Researcher: The target is an ArsR family transcriptional regulator from the FCB group, possibly a single domain of it.

Target sequence: MNNSIIEEYKLHANLMKALSHTTRLFIVNELAITPRCVNDLTKMVDVDISTMSKHLSILKNADIVCGKKQGNKIYYELKMKCVLDFFNCANKIIKTK

Starting nanobody, numbered sequentially along the chain: QVQLQESGGGTVQPGGSLKLSCSAAPELIRSAYAMGWFRQAPGQEREFVAGIYRKNGDTYYADSVKGRFTISRDNAMNAVYLQMNSVKAEDTAVYYCAAVLLSGDGGFPVPKFYWGQGTQVTVSS

The two are predicted to dock like this:
Amino acid sequence: MNNSIIEEYKLHANLMKALSHTTRLFIVNELAITPRCVNDLTKMVDVDISTMSKHLSILKNADIVCGKKQGNKIYYELKMKCVLDFFNCANKIIKTK
Amino acid sequence: QVQLQESGGGTVQPGGSLKLSCSAAPELIRSAYAMGWFRQAPGQEREFVAGIYRKNGDTYYADSVKGRFTISRDNAMNAVYLQMNSVKAEDTAVYYCAAVLLSGDGGFPVPKFYWGQGTQVTVSS
Repeated sequence: MNNSIIEEYKLHANLMKALSHTTRLFIVNELAITPRCVNDLTKMVDVDISTMSKHLSILKNADIVCGKKQGNKIYYELKMKCVLDFFNCANKIIKTK
Repeated sequence: QVQLQESGGGTVQPGGSLKLSCSAAPELIRSAYAMGWFRQAPGQEREFVAGIYRKNGDTYYADSVKGRFTISRDNAMNAVYLQMNSVKAEDTAVYYCAAVLLSGDGGFPVPKFYWGQGTQVTVSS
């Protein structure tokens, strides 16, 4: 097995780690609705700005979201929209309790 | 059967006011996680204008309309409104009412959009 195959699993593992947090899953869903700035997301989750910025950095470093400057704010948007397809696929298997 | 229907579009002068209405099916407005307005100008992507969340009634606005537009909801009338004040030429677009449901039958909540057909707003002198 060559090193490029093993490194593909590191990328997938980092992606899954980025999604493995209740707040970050909420952020993904909100950004699927519309782009949001940090202040709006902070209001929705009721955390401080530094905590929200850390969550967004984790999602950005995993290429799940991207940020764009608009005036003096950074708006985040969902880059990896196919994450929603994964959630939909998982939901077809997961039963309602 | 129509689940969302916009009305109130038309021509308005710069600096003027216009009120858009969105009539929603009762089951849709009762179930929606959020309702809101998007707009699309020719050759551009559909963009968020304003939203109202069902649970807390919290409202959110695009920066380009903050302080000029107001979203409101009337549950008795099954309606959502967009009051547009101090309109500008850049507000010219087709305005779409939207409802967002979180589908997730016990699993991951995933947004699902319902859209109206749109109403034209034209700002011209």

Modeller: All structures and binding outcomes here are computed predictions, not experimental measurements.

Researcher: What happens on changing the binder's tyrosine 60 to lysine?

Modeller: The mutant ranks far lower. Tyr60, in CDR2, lies against the target's Asp40, Lys43 and Met44, and with lysine no reliable binding pose emerges. A flexible chain probably cannot replace the broad ring, and its charge may repel Lys43.

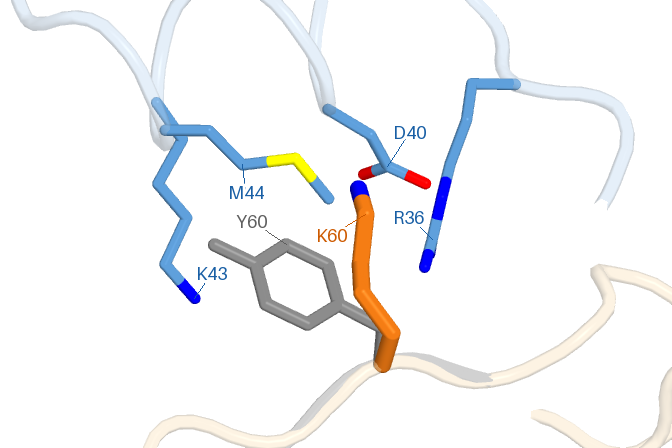
Tyrosine 60 to lysine, overlaid on the earlier pose, with the old side chain gray, the new one orange and the target's Arg36, Asp40, Lys43 and Met44 blue. Each close-up shows one of several predicted models, with close polar atoms joined by dashes; a bond that most other predictions lack is treated as absent in the text.

Researcher: And tyrosine 60 to arginine?

Modeller: That too is predicted to be very damaging, leaving the pose uncertain. Arginine could in principle pair with the target's Asp40, but Arg36 and Lys43 are nearby, so positive charge seems a poor substitute for the ring.

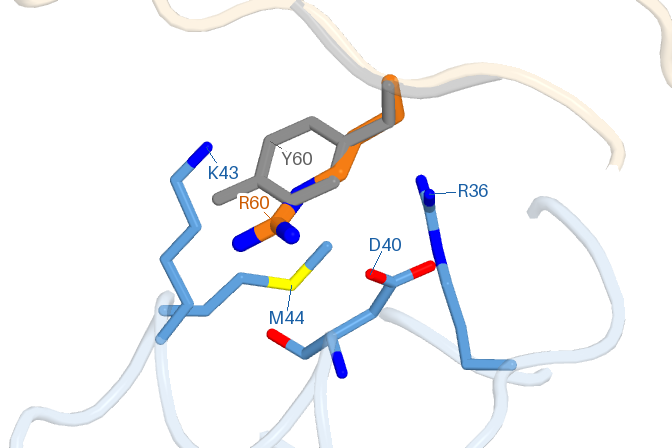
Tyrosine 60 to arginine, overlaid on the earlier pose beside the target's Arg36, Asp40, Lys43 and Met44.

Researcher: What about valine 100 to arginine, in CDR3?

Modeller: Predicted binding diminishes sharply. Val100 touches the target's Ile33, as do the binder's Tyr33, Pro111 and Phe113. Arginine yields no dependable pose, plausibly because a long, charged side chain disrupts that hydrophobic cluster.

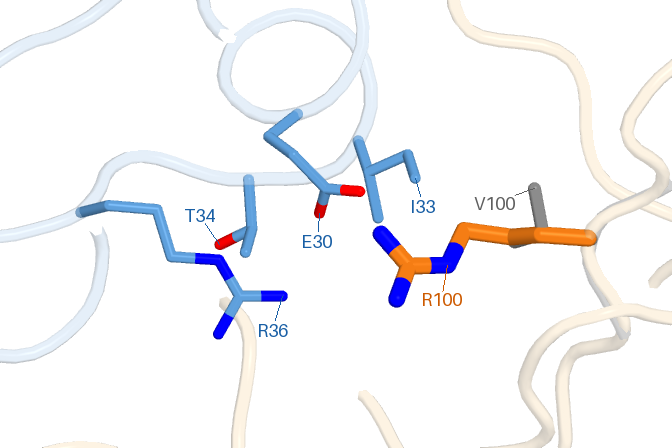
Valine 100 to arginine, overlaid on the earlier pose near the target's Glu30, Ile33, Thr34 and Arg36.

Researcher: Next door, leucine 101 to valine?

Modeller: This mutant ranks higher and becomes the working design. Neither side chain keeps a steady contact with the target, so the contacts do not explain the gain.

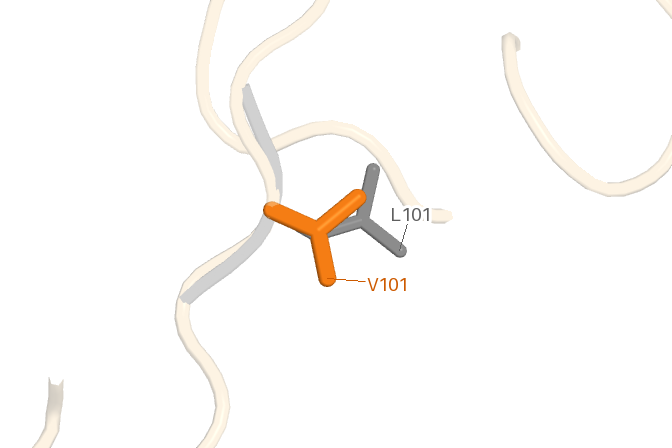
Leucine 101 to valine, with no target residue near enough to draw.

Researcher: How does valine 110 to glutamine fare?

Modeller: The modelled interface deteriorates badly. Val110, in CDR3, nestles against the target's helical residues Leu84, Phe87 and Asn88. Glutamine still touches Asn88 and hydrogen-bonds to the Leu84 backbone, but gives up Phe87, while the binder's Phe108 loses the target's Ala90. The new bond apparently cannot repay the lost hydrophobic packing.

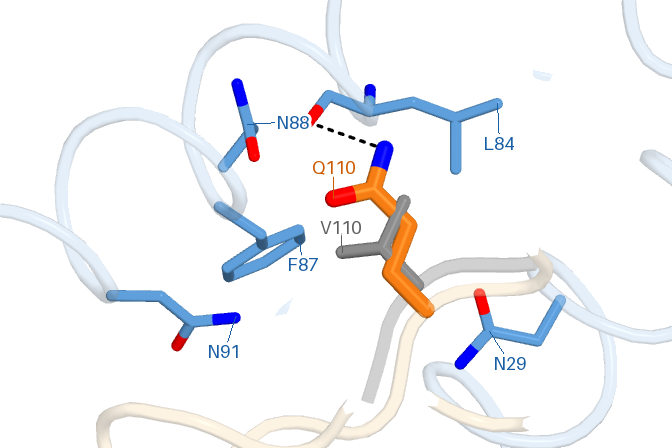
Valine 110 to glutamine, with the target's Asn29, Leu84, Phe87, Asn88 and Asn91.

Researcher: Back in CDR2, aspartate 58 to valine?

Modeller: It ranks worse. Neither residue holds the target directly, but other binder contacts shift. Tyr60 gains the target's Arg36 and a hydrogen bond to Asp40 while losing Met44; Tyr53 stops packing with the target's Glu30, and Asp63 with its Lys73. Asp58 may help keep the loop in shape.

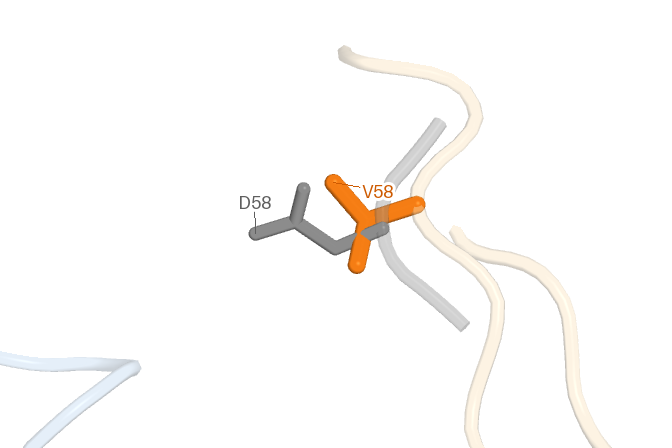
Aspartate 58 to valine, with no target residue within drawing range.

Researcher: What does tyrosine 33 to serine do?

Modeller: The mutant ranks much lower. This CDR1 tyrosine hydrogen-bonds to the target's Glu30 and rests against both Glu30 and Ile33. With serine, no pose is convincing. It keeps a hydroxyl, but presumably lacks the reach for that bond and the surface to cover Ile33.

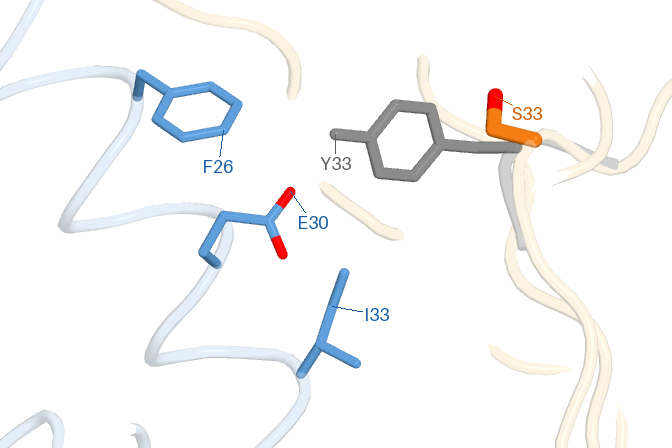
Tyrosine 33 to serine, overlaid on the earlier pose by the target's Phe26, Glu30 and Ile33.

Researcher: And valine 110 to leucine?

Modeller: The change is predicted to be tolerated, with about the same rank, so valine stays. Leucine keeps the target's Leu84, Phe87 and Asn88. Nearby, the binder's Phe108 loses the target's Ala90 and picks up Asn29, which the binder's Pro111 leaves. The site seems to accept a slightly larger aliphatic group.

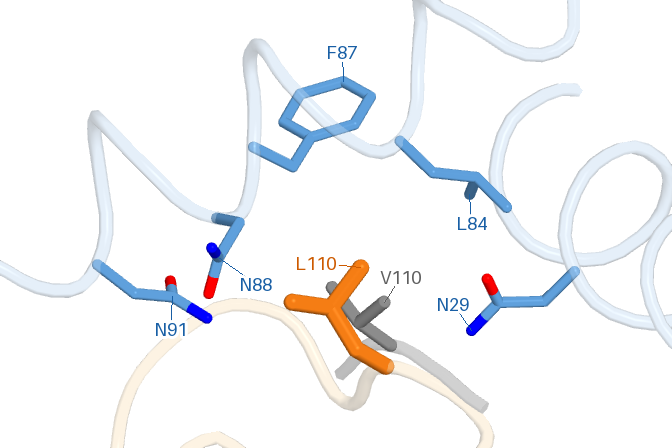
Valine 110 to leucine, among the target's Asn29, Leu84, Phe87, Asn88 and Asn91.

Researcher: What about alanine 34 to methionine, in CDR1?

Modeller: It is predicted to boost binding, and joins Val101 in the working design. Alanine makes no lasting target contact, whereas methionine reaches the target's Ile33. Its longer, flexible side chain probably extends the hydrophobic cluster there.

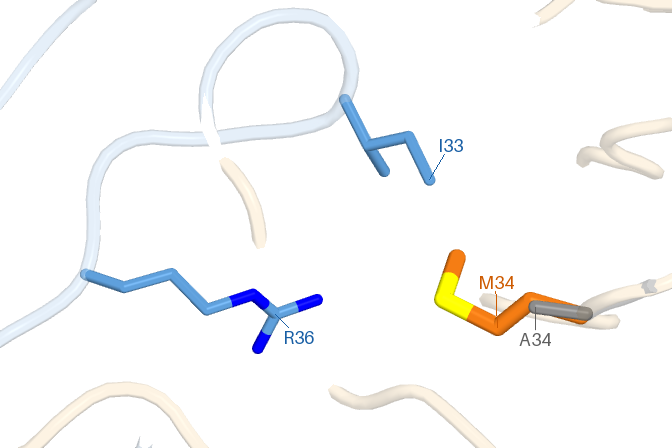
Alanine 34 to methionine, beside the target's Ile33 and Arg36.

Researcher: Lysine 112 to serine?

Modeller: The rank is essentially unchanged, so lysine remains. Neither residue at this CDR3 position steadily engages the target. The binder's Phe108 gains a contact with the target's Ile94, to no evident benefit.

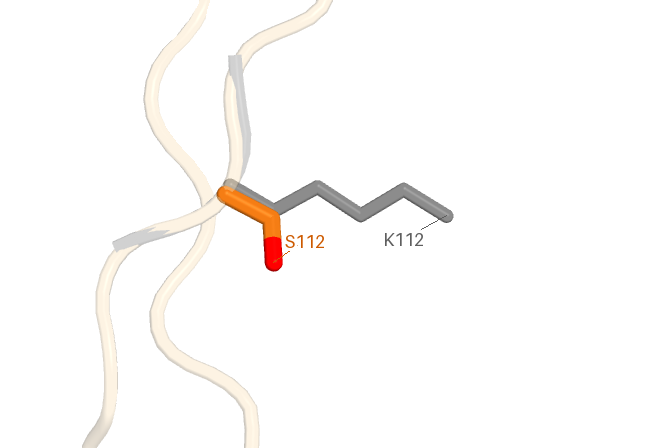
Lysine 112 to serine, with no target residue close enough to show.

Researcher: How about proline 109 to leucine?

Modeller: The modelled interface improves, and the working design takes on Leu109. Both residues hydrogen-bond to the target's Asn29 through their backbone, and the binder's Val110 actually loses the target's Leu84. The contacts offer no explanation, though removing proline's constraint might let CDR3 settle more comfortably.

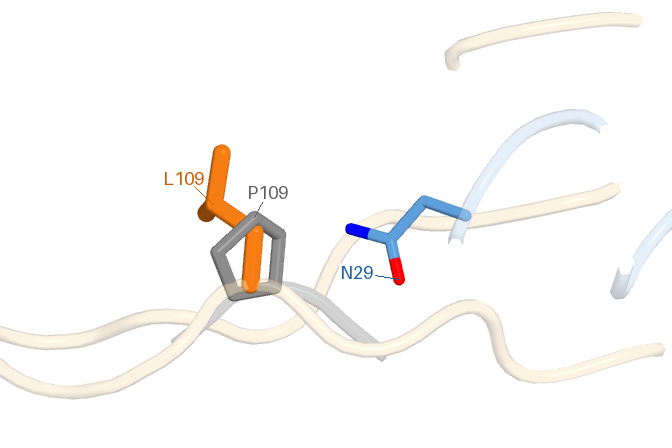
Proline 109 to leucine, next to the target's Asn29.

Researcher: With that in place, valine 110 to glycine?

Modeller: This ranks lower. Glycine forms a backbone hydrogen bond to the target's Asn29 but has no side chain for Phe87 and Asn88. The binder's Leu109 now meets the target's Leu84 and Phe87, and Pro111 meets Ala32. However, the binder's Phe108 loses Phe87, Ala90 and its backbone bond to Asn91. The rearrangement seems to compensate only partly.

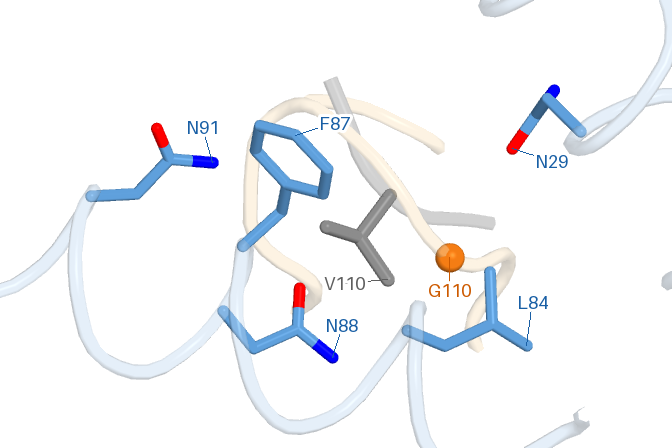
Valine 110 to glycine, with the target's Asn29, Leu84, Phe87, Asn88 and Asn91.

Researcher: What happens with tyrosine 53 to serine?

Modeller: Binding is predicted to diminish. This CDR2 tyrosine hydrogen-bonds to the target's Glu30 and Arg36 and leans on Glu30 and Met44; serine keeps none of that. The binder's Met34, Tyr60 and Asp63 also lose packing with the target's Ile33, Lys43 and Lys73, respectively, suggesting that the ring helps seat the wider interface.

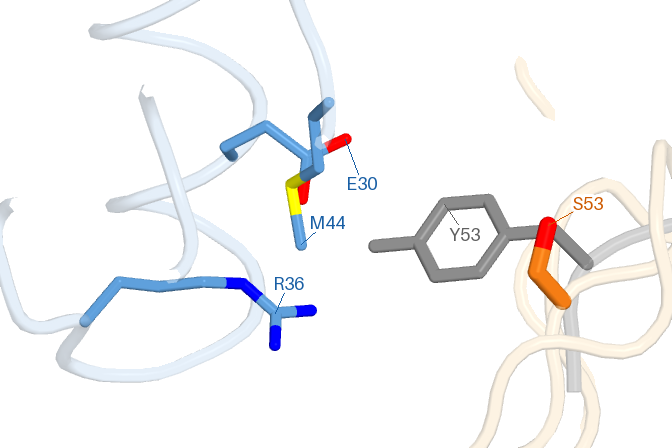
Tyrosine 53 to serine, near the target's Glu30, Arg36 and Met44.

Researcher: Aspartate 105 to glycine, in CDR3?

Modeller: It ranks about level and is not kept. Either residue only grazes the target's Lys95, so the opposite charges probably contribute little.

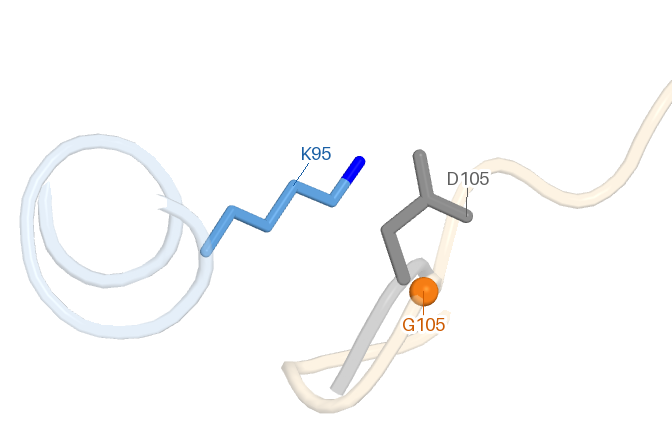
Aspartate 105 to glycine, by the target's Lys95.

Researcher: And tyrosine 60 to histidine?

Modeller: The mutant ranks worse. Histidine touches and hydrogen-bonds to the target's Arg36, abandoning Asp40, Lys43 and Met44. The binder's Tyr53 and Asp63 also lose packing with the target's Glu30 and Lys73, respectively. The drop is milder than with lysine or arginine, perhaps because a mostly neutral ring is closer to tyrosine, though this one seems too small.

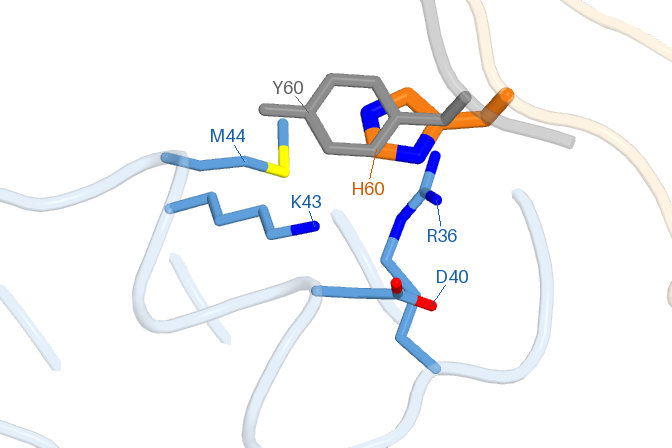
Tyrosine 60 to histidine, with the target's Arg36, Asp40, Lys43 and Met44.

Researcher: What of valine 110 to tryptophan?

Modeller: It is predicted to be severely damaging. Tryptophan touches the target's Leu84 instead of Phe87 and Asn88. The binder's Pro111 gains the target's Ala32, but Phe108 loses Ala90, and the backbone bonds from Phe108 to the target's Asn91 and from Leu109 to its Asn29 disappear. The bulky ring likely pushes the loop out of place.

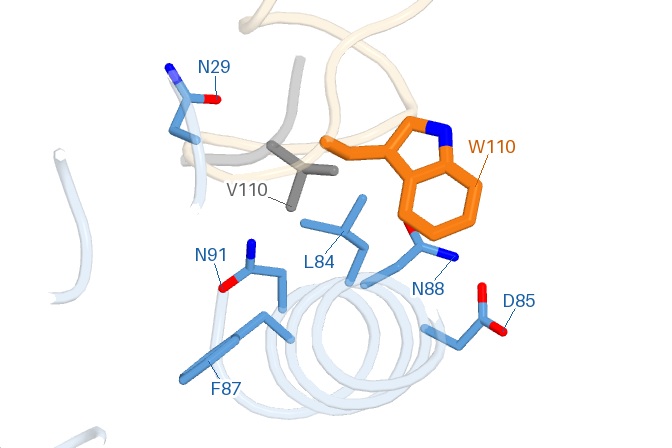
Valine 110 to tryptophan, among the target's Asn29, Leu84, Asp85, Phe87, Asn88 and Asn91.

Researcher: Threonine 59 to glutamate, in CDR2?

Modeller: The ranking hardly moves, so threonine stays. Both residues merely brush the target's Lys43, and the added negative charge makes no salt bridge with it.

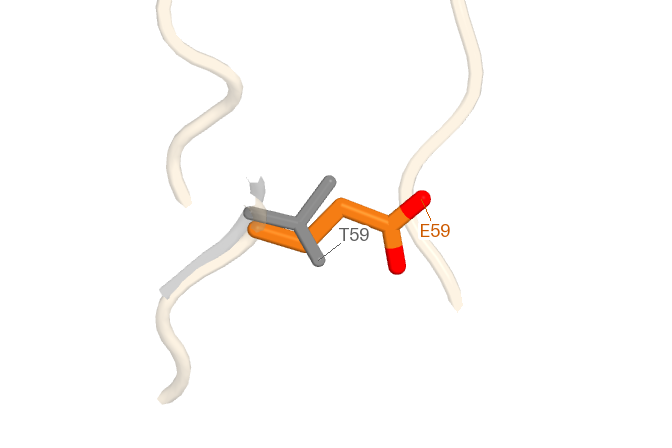
Threonine 59 to glutamate, with no target residue near enough to include.

Researcher: Which design is best overall?

Modeller: The one carrying leucine 101 to valine, alanine 34 to methionine and proline 109 to leucine. It ranks far above the start, with a confidently predicted interface.

Final sequence: QVQLQESGGGTVQPGGSLKLSCSAAPELIRSAYMMGWFRQAPGQEREFVAGIYRKNGDTYYADSVKGRFTISRDNAMNAVYLQMNSVKAEDTAVYYCAAVVLSGDGGFLVPKFYWGQGTQVTVSS

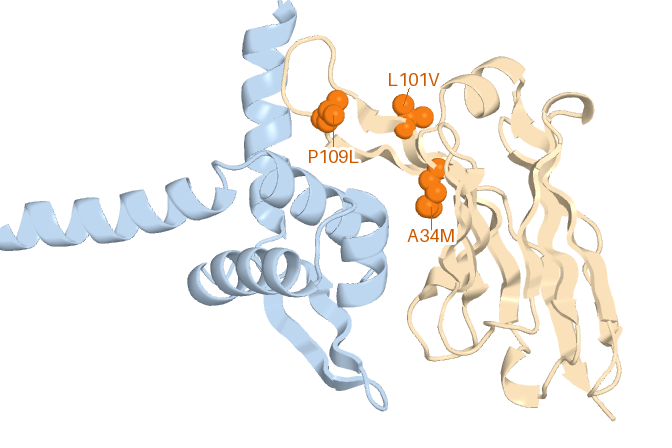
The whole final complex, with the target pale blue, the binder pale orange and side chains that differ from the start as orange spheres.

Researcher: So what does this target want from a binder?

Modeller: The predictions favor hydrophobic cover over the target's Ile33, supplied by the binder's Tyr33, Met34, Val100, Pro111 and Phe113. They favor tyrosines at binder positions 33, 53 and 60: the first two combine packing with hydrogen bonds to the target's Glu30, and the third spans its Asp40, Lys43 and Met44.

In CDR3, position 110 does best with a modest aliphatic side chain, valine or leucine, against the target's Phe87 and Asn88. That appears to preserve the backbone bonds from binder residues 108 and 109 to the target's Asn91 and Asn29. Valine at 101 and leucine at 109 are also preferred, for less clear reasons. In the framework, Phe48 meets the target's Thr34, and Asp63 bonds to its Lys73 and Tyr75, though neither binder position is varied here.

The predictions disfavor positive charge at binder positions 60 and 100, shrinking those tyrosines, valine at 58, and a polar, bulky or absent side chain at 110.